Editing a minibinder against a bacterial AraC family regulator

The target is a bacterial AraC family transcriptional regulator, possibly a single domain of it.

Target sequence: MQPKIITKPGFKIIGIEVRTSNPDEMSGKAKIGEIWQKFYSENILSKIPGKRGDAVLAAYTDYESDVNGAYSLIIGSEVDSLANIPAGLVGREIPAAKYAVFTSAGGAIPGVIIDVWKKIWDYKGAARAYQTDLEVYGKESRDPNNAQVEVYVSIR

Starting binder: MSAEELQRLFEEAKRMLPHLEPRAPGVSGAMALLMVRVAQAEPGTPEYERALRTFLRGFDILAAEFEEYLREEAARR

Predicted structure:
Amino acid sequence: MQPKIITKPGFKIIGIEVRTSNPDEMSGKAKIGEIWQKFYSENILSKIPGKRGDAVLAAYTDYESDVNGAYSLIIGSEVDSLANIPAGLVGREIPAAKYAVFTSAGGAIPGVIIDVWKKIWDYKGAARAYQTDLEVYGKESRDPNNAQVEVYVSIR
Amino acid sequence: MSAEELQRLFEEAKRMLPHLEPRAPGVSGAMALLMVRVAQAEPGTPEYERALRTFLRGFDILAAEFEEYLREEAARR
């Protein structure tokens, strides 16, 4: 798969946030799984004001280094403004960056997600920058048999 | 498979899930969606059985991917 290479302007996200690392996740702390469960069970998406569209964004950002260091995960939606952040949610401004964009096949989770990340790991066309990486889920992805994800991988 | 057996497999998969290393960043989100759908369905309904079976199929895919990962790691010597 050859990804599209784009420069994406900065944007704003409101959502819920966790700080974790691959060592923490491997030790069974499961912070990523827990924050996703909160996102769905508490209907976080419906609480976000001023959404730009209906996609769910998972933003991996604030990398200490690479996947082996600490990083933040924010799950939410792109928004017009950070002026009115609901209690319990956070806002973040994501800077403009260059990305390689990979689109999964449509189909059943988790298989379509696993398959697109295998292609990302095999991609040698550019070095990863570890600025912000995005998984973008349209509204159709709420159906576990009809999911599709676009993955924006920040590159140098 | 009986409803009791299906429930037992679900509980076992839930205990195992944190021990399967995330193979990809979005997999935790996918499995979370499937699990929440089980939690939101009413036990004893066809919707509940469908949610359980969907979760278990997703879990089987993840477990198979994790076994393949382990095989590839062993082969890299």
């Amino acid at each position: 798969m050859q990804p599209k290479i784009i420069t994406k302007p900065g944007f704003k996200i409101i959502g819920i946030e966790v700080r974790t690392s691959n060592p923490d996740e491997m030790s069974g702390k499961a912070k990523i799984g827990e924050i996703w469960q909160k996102f769905y069970s508490e209907n976080i998406l419906s609480k976000i004001p001023g959404k730009r569209g209906d996609a769910v964004l998972a933003a991996y950002t604030d990398y200490e280094s690479d996947v082996n260091g600490a990083y933040s995960l924010i799950i939410g939606s792109e928004v017009d403004s950070l002026a009115n952040i609901p209690a319990g949610l956070v806002g973040r401004e994501i800077p403009a960056a260059k990305y390689a964009v990979f689109t999964s096949a449509g189909g059943a989770i988790p298989g379509v997600i696993i398959d697109v990340w295998k292609k990302i790991w095999d991609y040698k066309g550019a070095a990863r920058a570890y600025q912000t990486d995005l998984e973008v889920y349209g509204k159709e992805s709420r159906d576990p048999n009809n999911a599709q994800v676009e993955v924006y991988v920040s590159i140098r | 498979m009986s409803a009791e057996e299906l429930q037992r497999l679900f509980e076992e998969a839930k205990r195992m899930l944190p021990h399967l290393e995330p193979r990809a960043p979005g997999v935790s989100g996918a499995m979370a969606l499937l699990m929440v759908r089980v939690a939101q369905a009413e036990p004893g309904t066809p919707e509940y059985e469908r949610a359980l079976r969907t979760f278990l199929r997703g879990f089987d895919i993840l477990a198979a991917e994790f076994e393949e990962y382990l095989r590839e790691e062993a082969a890299r010597r």

All structures and outcomes here are computed predictions about the binding interface, not measurements.

The first variant changes A to E at position 24 and R to N at position 37. The short version: better predicted binding than the starting design. In the binder's loop between helices 1 and 2, A24 touches only the target's W117, whereas the longer E24 also reaches I114 and W121. On helix 2, N37 gives up arginine's hydrogen bond to the backbone of target R142. Wider coverage by the loop may explain the gain, though the edits are not separated. This variant becomes the baseline.

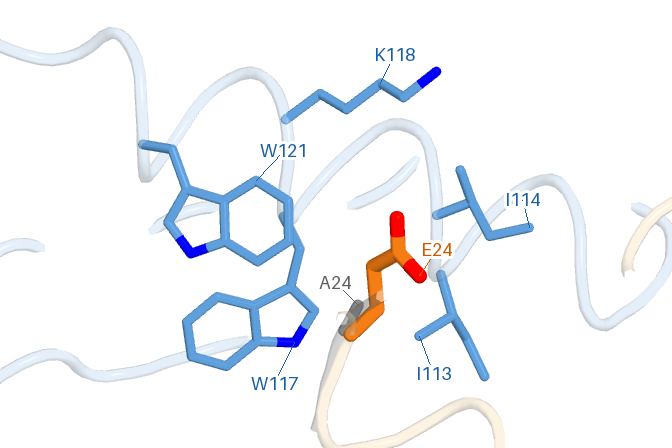
Binder position 24 goes from A (gray, old) to E (orange, new) beside the target's I114, W117 and W121 (blue). Throughout, dashed lines are the polar contacts of just the one model drawn; the description keeps to bonds found in a majority of the models.

Changing G to E at position 29, in helix 2, is predicted to render the binder far less potent at binding the target. Glycine only grazes the target's W36 and Y40. Glutamate hydrogen-bonds to target W36 and Y60, but brings its negative charge close to target E135, and the binder shifts. Crowding and repulsion probably outweigh the new bonds. The baseline stays.

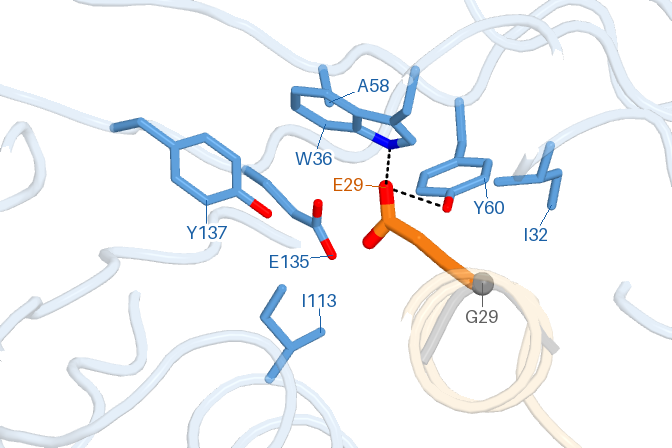
G to E at position 29, with the old binder laid onto the new pose, near target W36, Y60 and E135.

Scoring V to T at position 27 with A to L at position 30 suggests poorer modelled binding. In the baseline, these helix 2 residues cover a nonpolar target patch: V27 meets P110 and I114, and A30 meets I109 and P110. The variant docks differently, with L30 on P110, I113 and I114 and T27 hardly engaged. Either threonine's polarity or leucine's bulk could be responsible, and neither is kept.

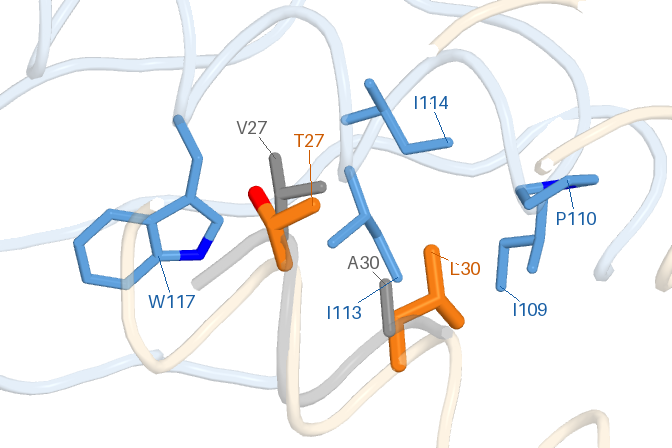
V to T at position 27 and A to L at position 30, with the old binder laid onto the new pose, near target P110 and I114.

From what the model says, combining E to N at position 21, A to R at position 32 and E to R at position 65 likely diminishes binding greatly. No reliable placement of the binder emerges, so there are no new contacts to read. Beforehand, E21 rests on target M26, A32 fits against target W36 and Q37, and E65 forms a salt bridge with target K118. Arginine might crowd the second site or repel the lysine at the third. The edits are dropped.

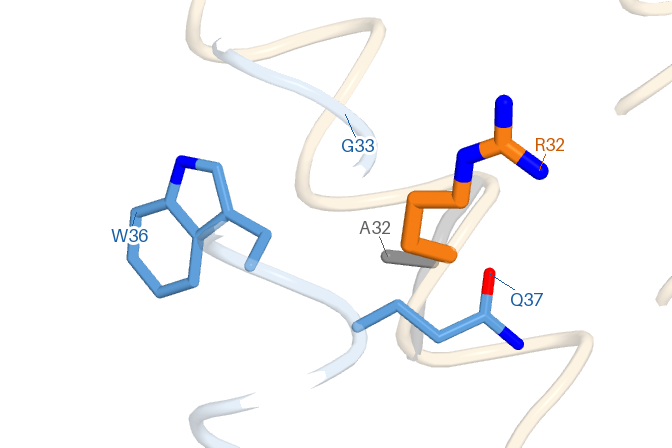
A to R at position 32, laid onto the earlier design's pose, near target G33, W36 and Q37.

The variant with P to M at position 22, E to W at position 24 and L to W at position 34 is predicted to bind the target better. At the end of helix 1, P22 has no lasting contact, while M22 lies against the target's N22, E25 and M26. W24 sets a broad ring against target I114 and W117. On helix 2, W34 keeps target I109 but loses P144. Added nonpolar burial is a plausible reason for the gain, and all three edits enter the baseline.

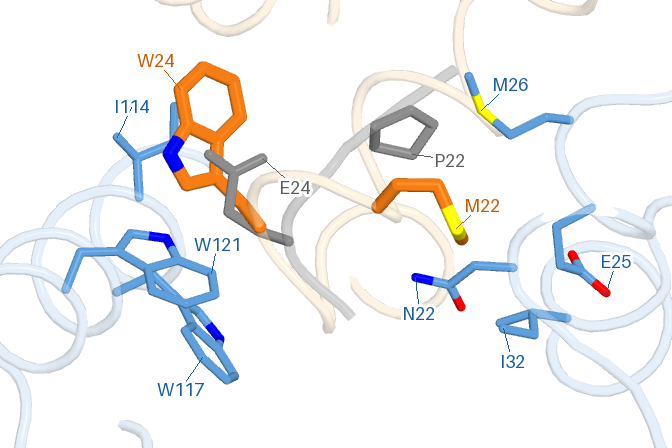
P to M at position 22 and E to W at position 24, with target N22, E25, M26, I114 and W117.

Next come E to S at position 21, G to R at position 29 and L to F at position 62, and predicted binding is much weaker than the baseline's. S21 loses the contact with target I32, while F62 on helix 3 adds target I113. R29 pushes in among target W36, Y40 and Y137, and the binder's P25 and G26 lose their backbone hydrogen bonds to target W117 and E135. A side chain at position 29 may pry the loop away, although the other edits could contribute. None is retained.

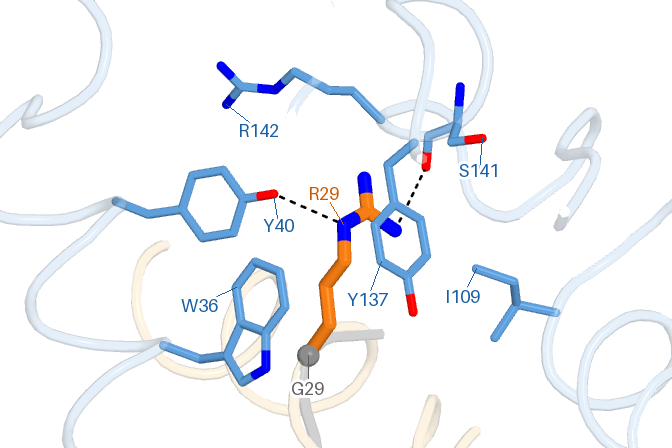
G to R at position 29, among target W36, Y40 and Y137.

The short version for P to D at position 25, G to P at position 58 and L to Y at position 62: far worse predicted binding. The model cannot settle on a bound arrangement. Aspartate replaces a loop proline that lies on target W117, and tyrosine replaces a leucine on target P110 and I114, making both sites more polar. Proline at position 58 may also distort helix 3. The cause is unresolved, and the baseline stands.

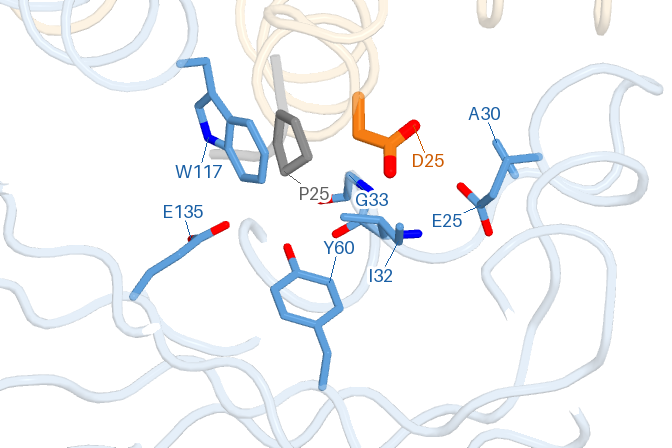
P to D at position 25, laid onto the earlier design's pose, near target Y60 and W117.

Changing W to A at position 24, by itself, is expected to render the binder much less potent. Alanine still touches target I114 and W117, but offers only a methyl group, and the binder's P25 loses its backbone hydrogen bond to W117. The large ring seems both to bury surface and to seat the loop. W24 stays.

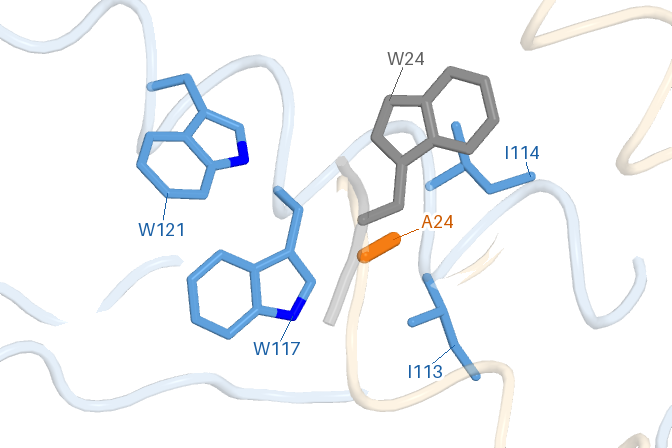
W to A at position 24, beside target I114, W117 and W121.

Scoring W to L at position 34 suggests better modelled binding. Tryptophan touches only target I109, while the restored leucine reaches both I109 and P144, and the binder's V27 regains target P110. The smaller side chain apparently lets helix 2 sit more snugly. A successful group of edits can thus carry an unhelpful member. This variant becomes the baseline, retaining M22, W24 and N37.

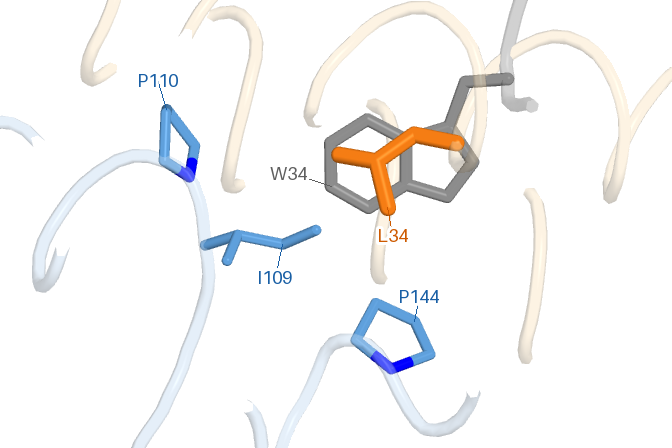
W to L at position 34, beside target I109, P110 and P144.

According to the model, P to I at position 18 likely has little effect on binding. In helix 1, proline touches target A30, and isoleucine adds target M26. The extra contact brings no evident benefit, so P18 remains.

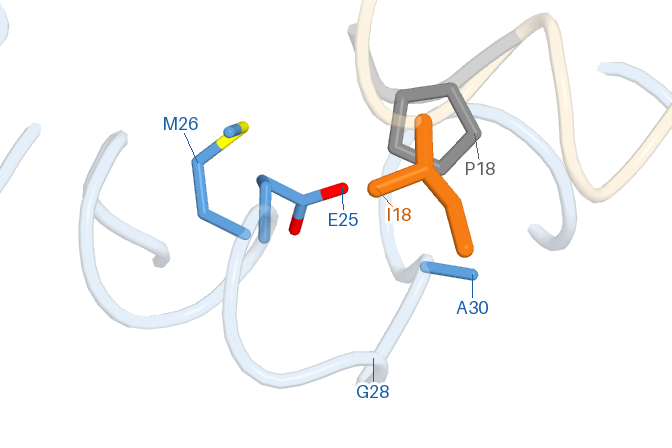
P to I at position 18, near target M26 and A30.

The variant with E to L at position 21 and T to E at position 54 is expected to bind far worse. L21 still touches target I32 but cannot make glutamate's hydrogen bond to target Y60. On helix 3, E54 preserves threonine's contacts with target P144 and N145, yet places a negative charge near target D143. The lost bond, the repulsion or both may be at fault. Both edits are discarded.

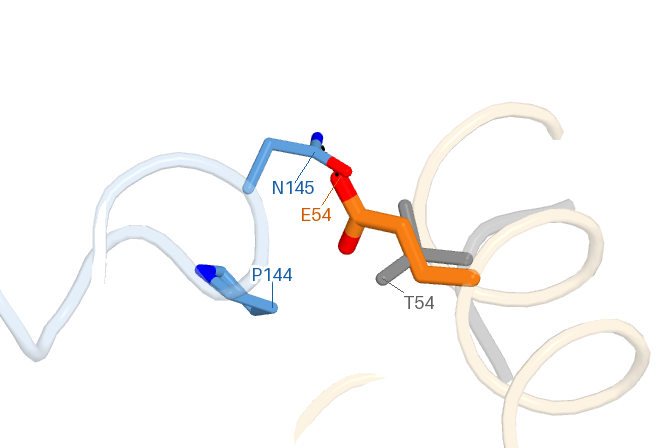
T to E at position 54, beside target P144 and N145.

With M to Y at position 22 and G to R at position 26, computed binding is much weaker than the baseline's. Y22 holds only target M26, losing N22 and E25. R26 reaches target Y60 and W117, but glycine's backbone hydrogen bond to target E135 disappears, as does the bond from the binder's E21 to Y60. Glycine may permit a loop shape that arginine cannot, though it is not tested alone. The baseline is unchanged.

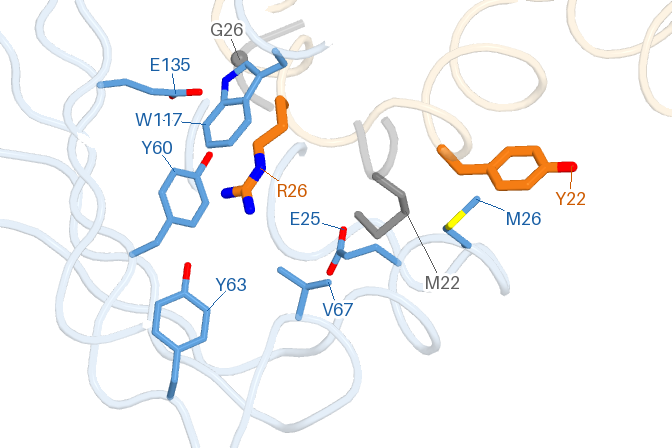
M to Y at position 22 and G to R at position 26, with target M26, Y60, W117 and E135.

The short version for M to P at position 22, L to F at position 33 and G to A at position 58: no real change in predicted binding. P22 keeps target N22 and M26 but loses E25. F33 adds target P144 to leucine's contact with Y40, and position 58 remains at the fringe of the interface. Either methionine is dispensable or gains and losses cancel. The edits are not adopted.

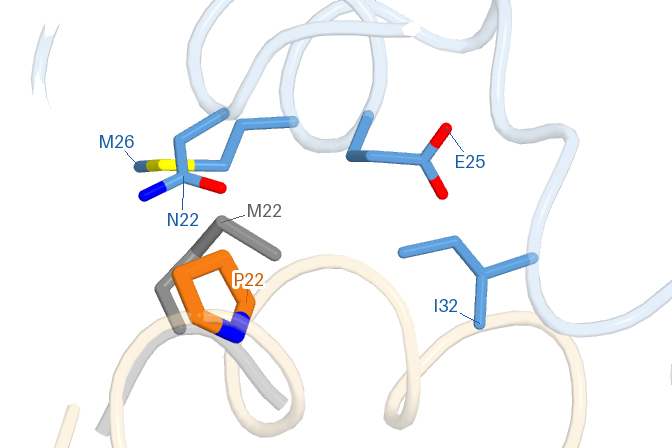
M to P at position 22, near target N22, E25 and M26.

Changing S to M at position 28, A to V at position 32 and V to I at position 36 renders the binder neither more nor less potent, as modelled. All three face a target helix: M28 settles on I32 and G33, V32 extends from W36 to Q37 and Y40, and I36 trades S41 for Q37. This face of helix 2 seems to tolerate modest nonpolar growth without rewarding it. The baseline holds.

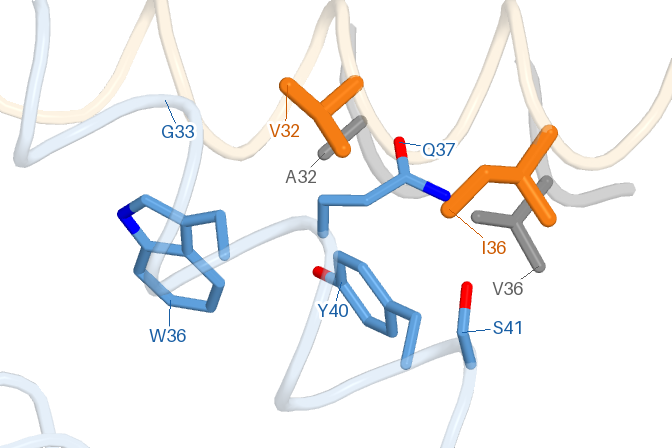
A to V at position 32 and V to I at position 36, along target W36, Q37, Y40 and S41.

Scoring E to W at position 21 with L to F at position 33 suggests much poorer modelled binding. W21 merely brushes target E25, giving up I32 and the hydrogen bond to Y60. F33 spreads from target Y40 to I109 and P144. Since F33 also appears in a neutral variant, suspicion falls mainly on position 21. Neither edit is kept.

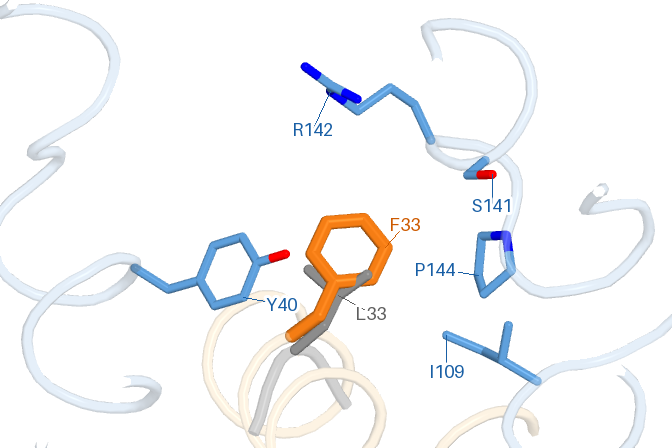
L to F at position 33, among target Y40, I109 and P144.

From what the model says, G to I at position 29 likely diminishes binding. Isoleucine fills in against target W36, Y40 and Y137, but further along helix 2, the binder's V36 and Q40 lose hold of target S41. Even an uncharged side chain fares worse than glycine, which points to lack of room. G29 stays.

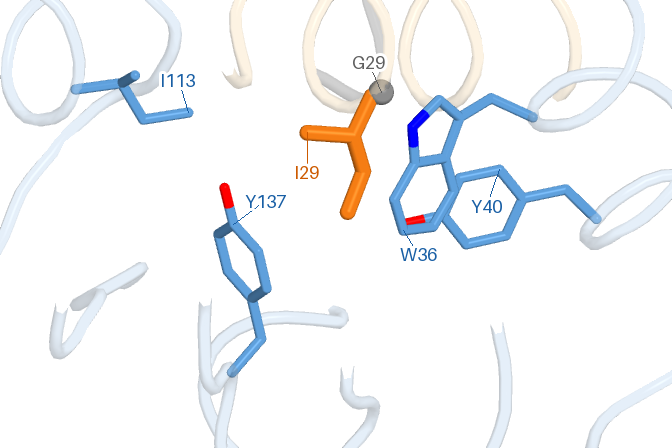
G to I at position 29, among target W36, Y40 and Y137.

The variant with A to Q at position 32 is predicted to bind the target less well. Glutamine adds target G33 and Y40 to alanine's contact with W36, while the binder's H19 loses target M26 and its E21 loses target I32 and Y60. A long polar side chain here may unseat helix 1. Alanine is retained.

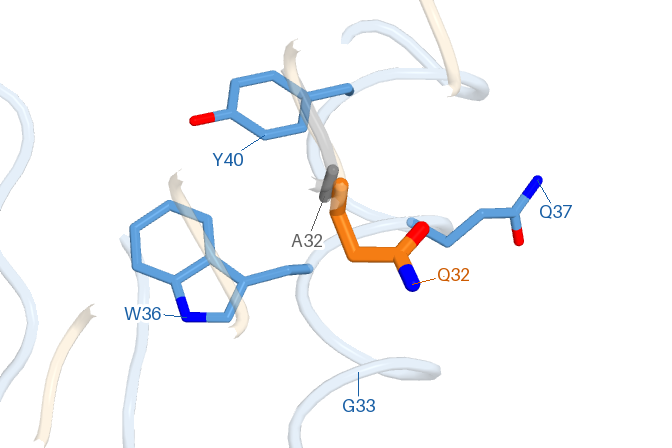
A to Q at position 32, beside target G33, W36 and Y40.

For R to A at position 57 with E to L at position 65, both in helix 3, predicted binding is on par with the baseline's. R57 only skims target N145, so alanine gives up little. L65 keeps the contact with target I114 but loses the salt bridge to K118, which therefore looks dispensable. The baseline remains.

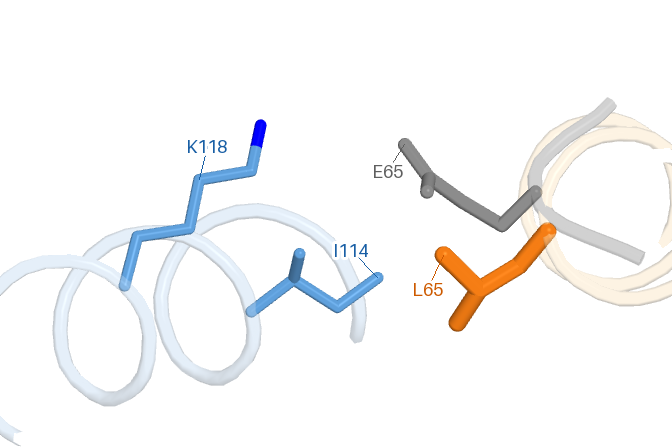
E to L at position 65, beside target I114 and K118.

The best design overall is the one obtained by restoring L34. It differs from the start by P to M at position 22, A to W at position 24 and R to N at position 37. Its interface is confidently modelled, and its predicted binding is far better than the starting design's.

Final binder: MSAEELQRLFEEAKRMLPHLEMRWPGVSGAMALLMVNVAQAEPGTPEYERALRTFLRGFDILAAEFEEYLREEAARR

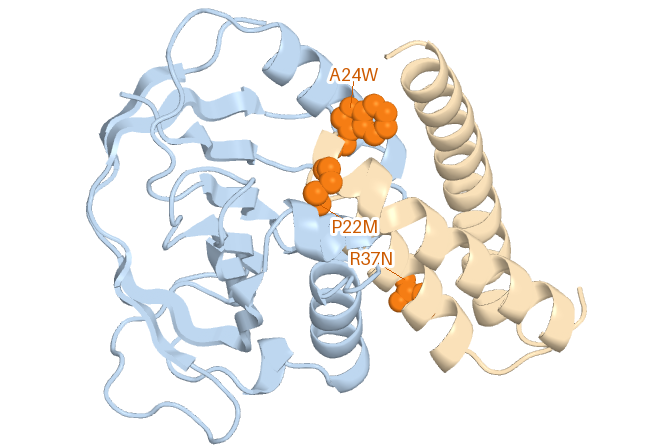
The whole final complex, with the target pale blue, the binder pale orange and the side chains that differ from the start as orange spheres.

The predictions favor a binder that covers the target's nonpolar surface from I109 to W117 while keeping its loop close in. The clearest preference is a large side chain at binder position 24, where tryptophan lies on target I114, W117 and K118. Beside it, the binder's P25 and G26 make backbone hydrogen bonds to target W117 and E135, and its V27 and A30 fit around target P110. These four appear worth keeping, though each is changed only alongside other edits. Position 34 does better with leucine than tryptophan.

Facing target W36 and Y40, the predictions favor glycine at binder position 29 and a small nonpolar residue at position 32. Glutamate seems to suit position 21, where it bonds to target Y60: every variant replacing it fares far worse, though always with other edits. Methionine at position 22 is less certain, and positions 18, 28, 36, 57 and 65 look tolerant of the changes tried.

The things to avoid, on these predictions, are bulk at position 29, long polar side chains at position 32, and probably new negative charge near target E135 or D143. Added contacts appear to help only when the rest of the binder stays seated.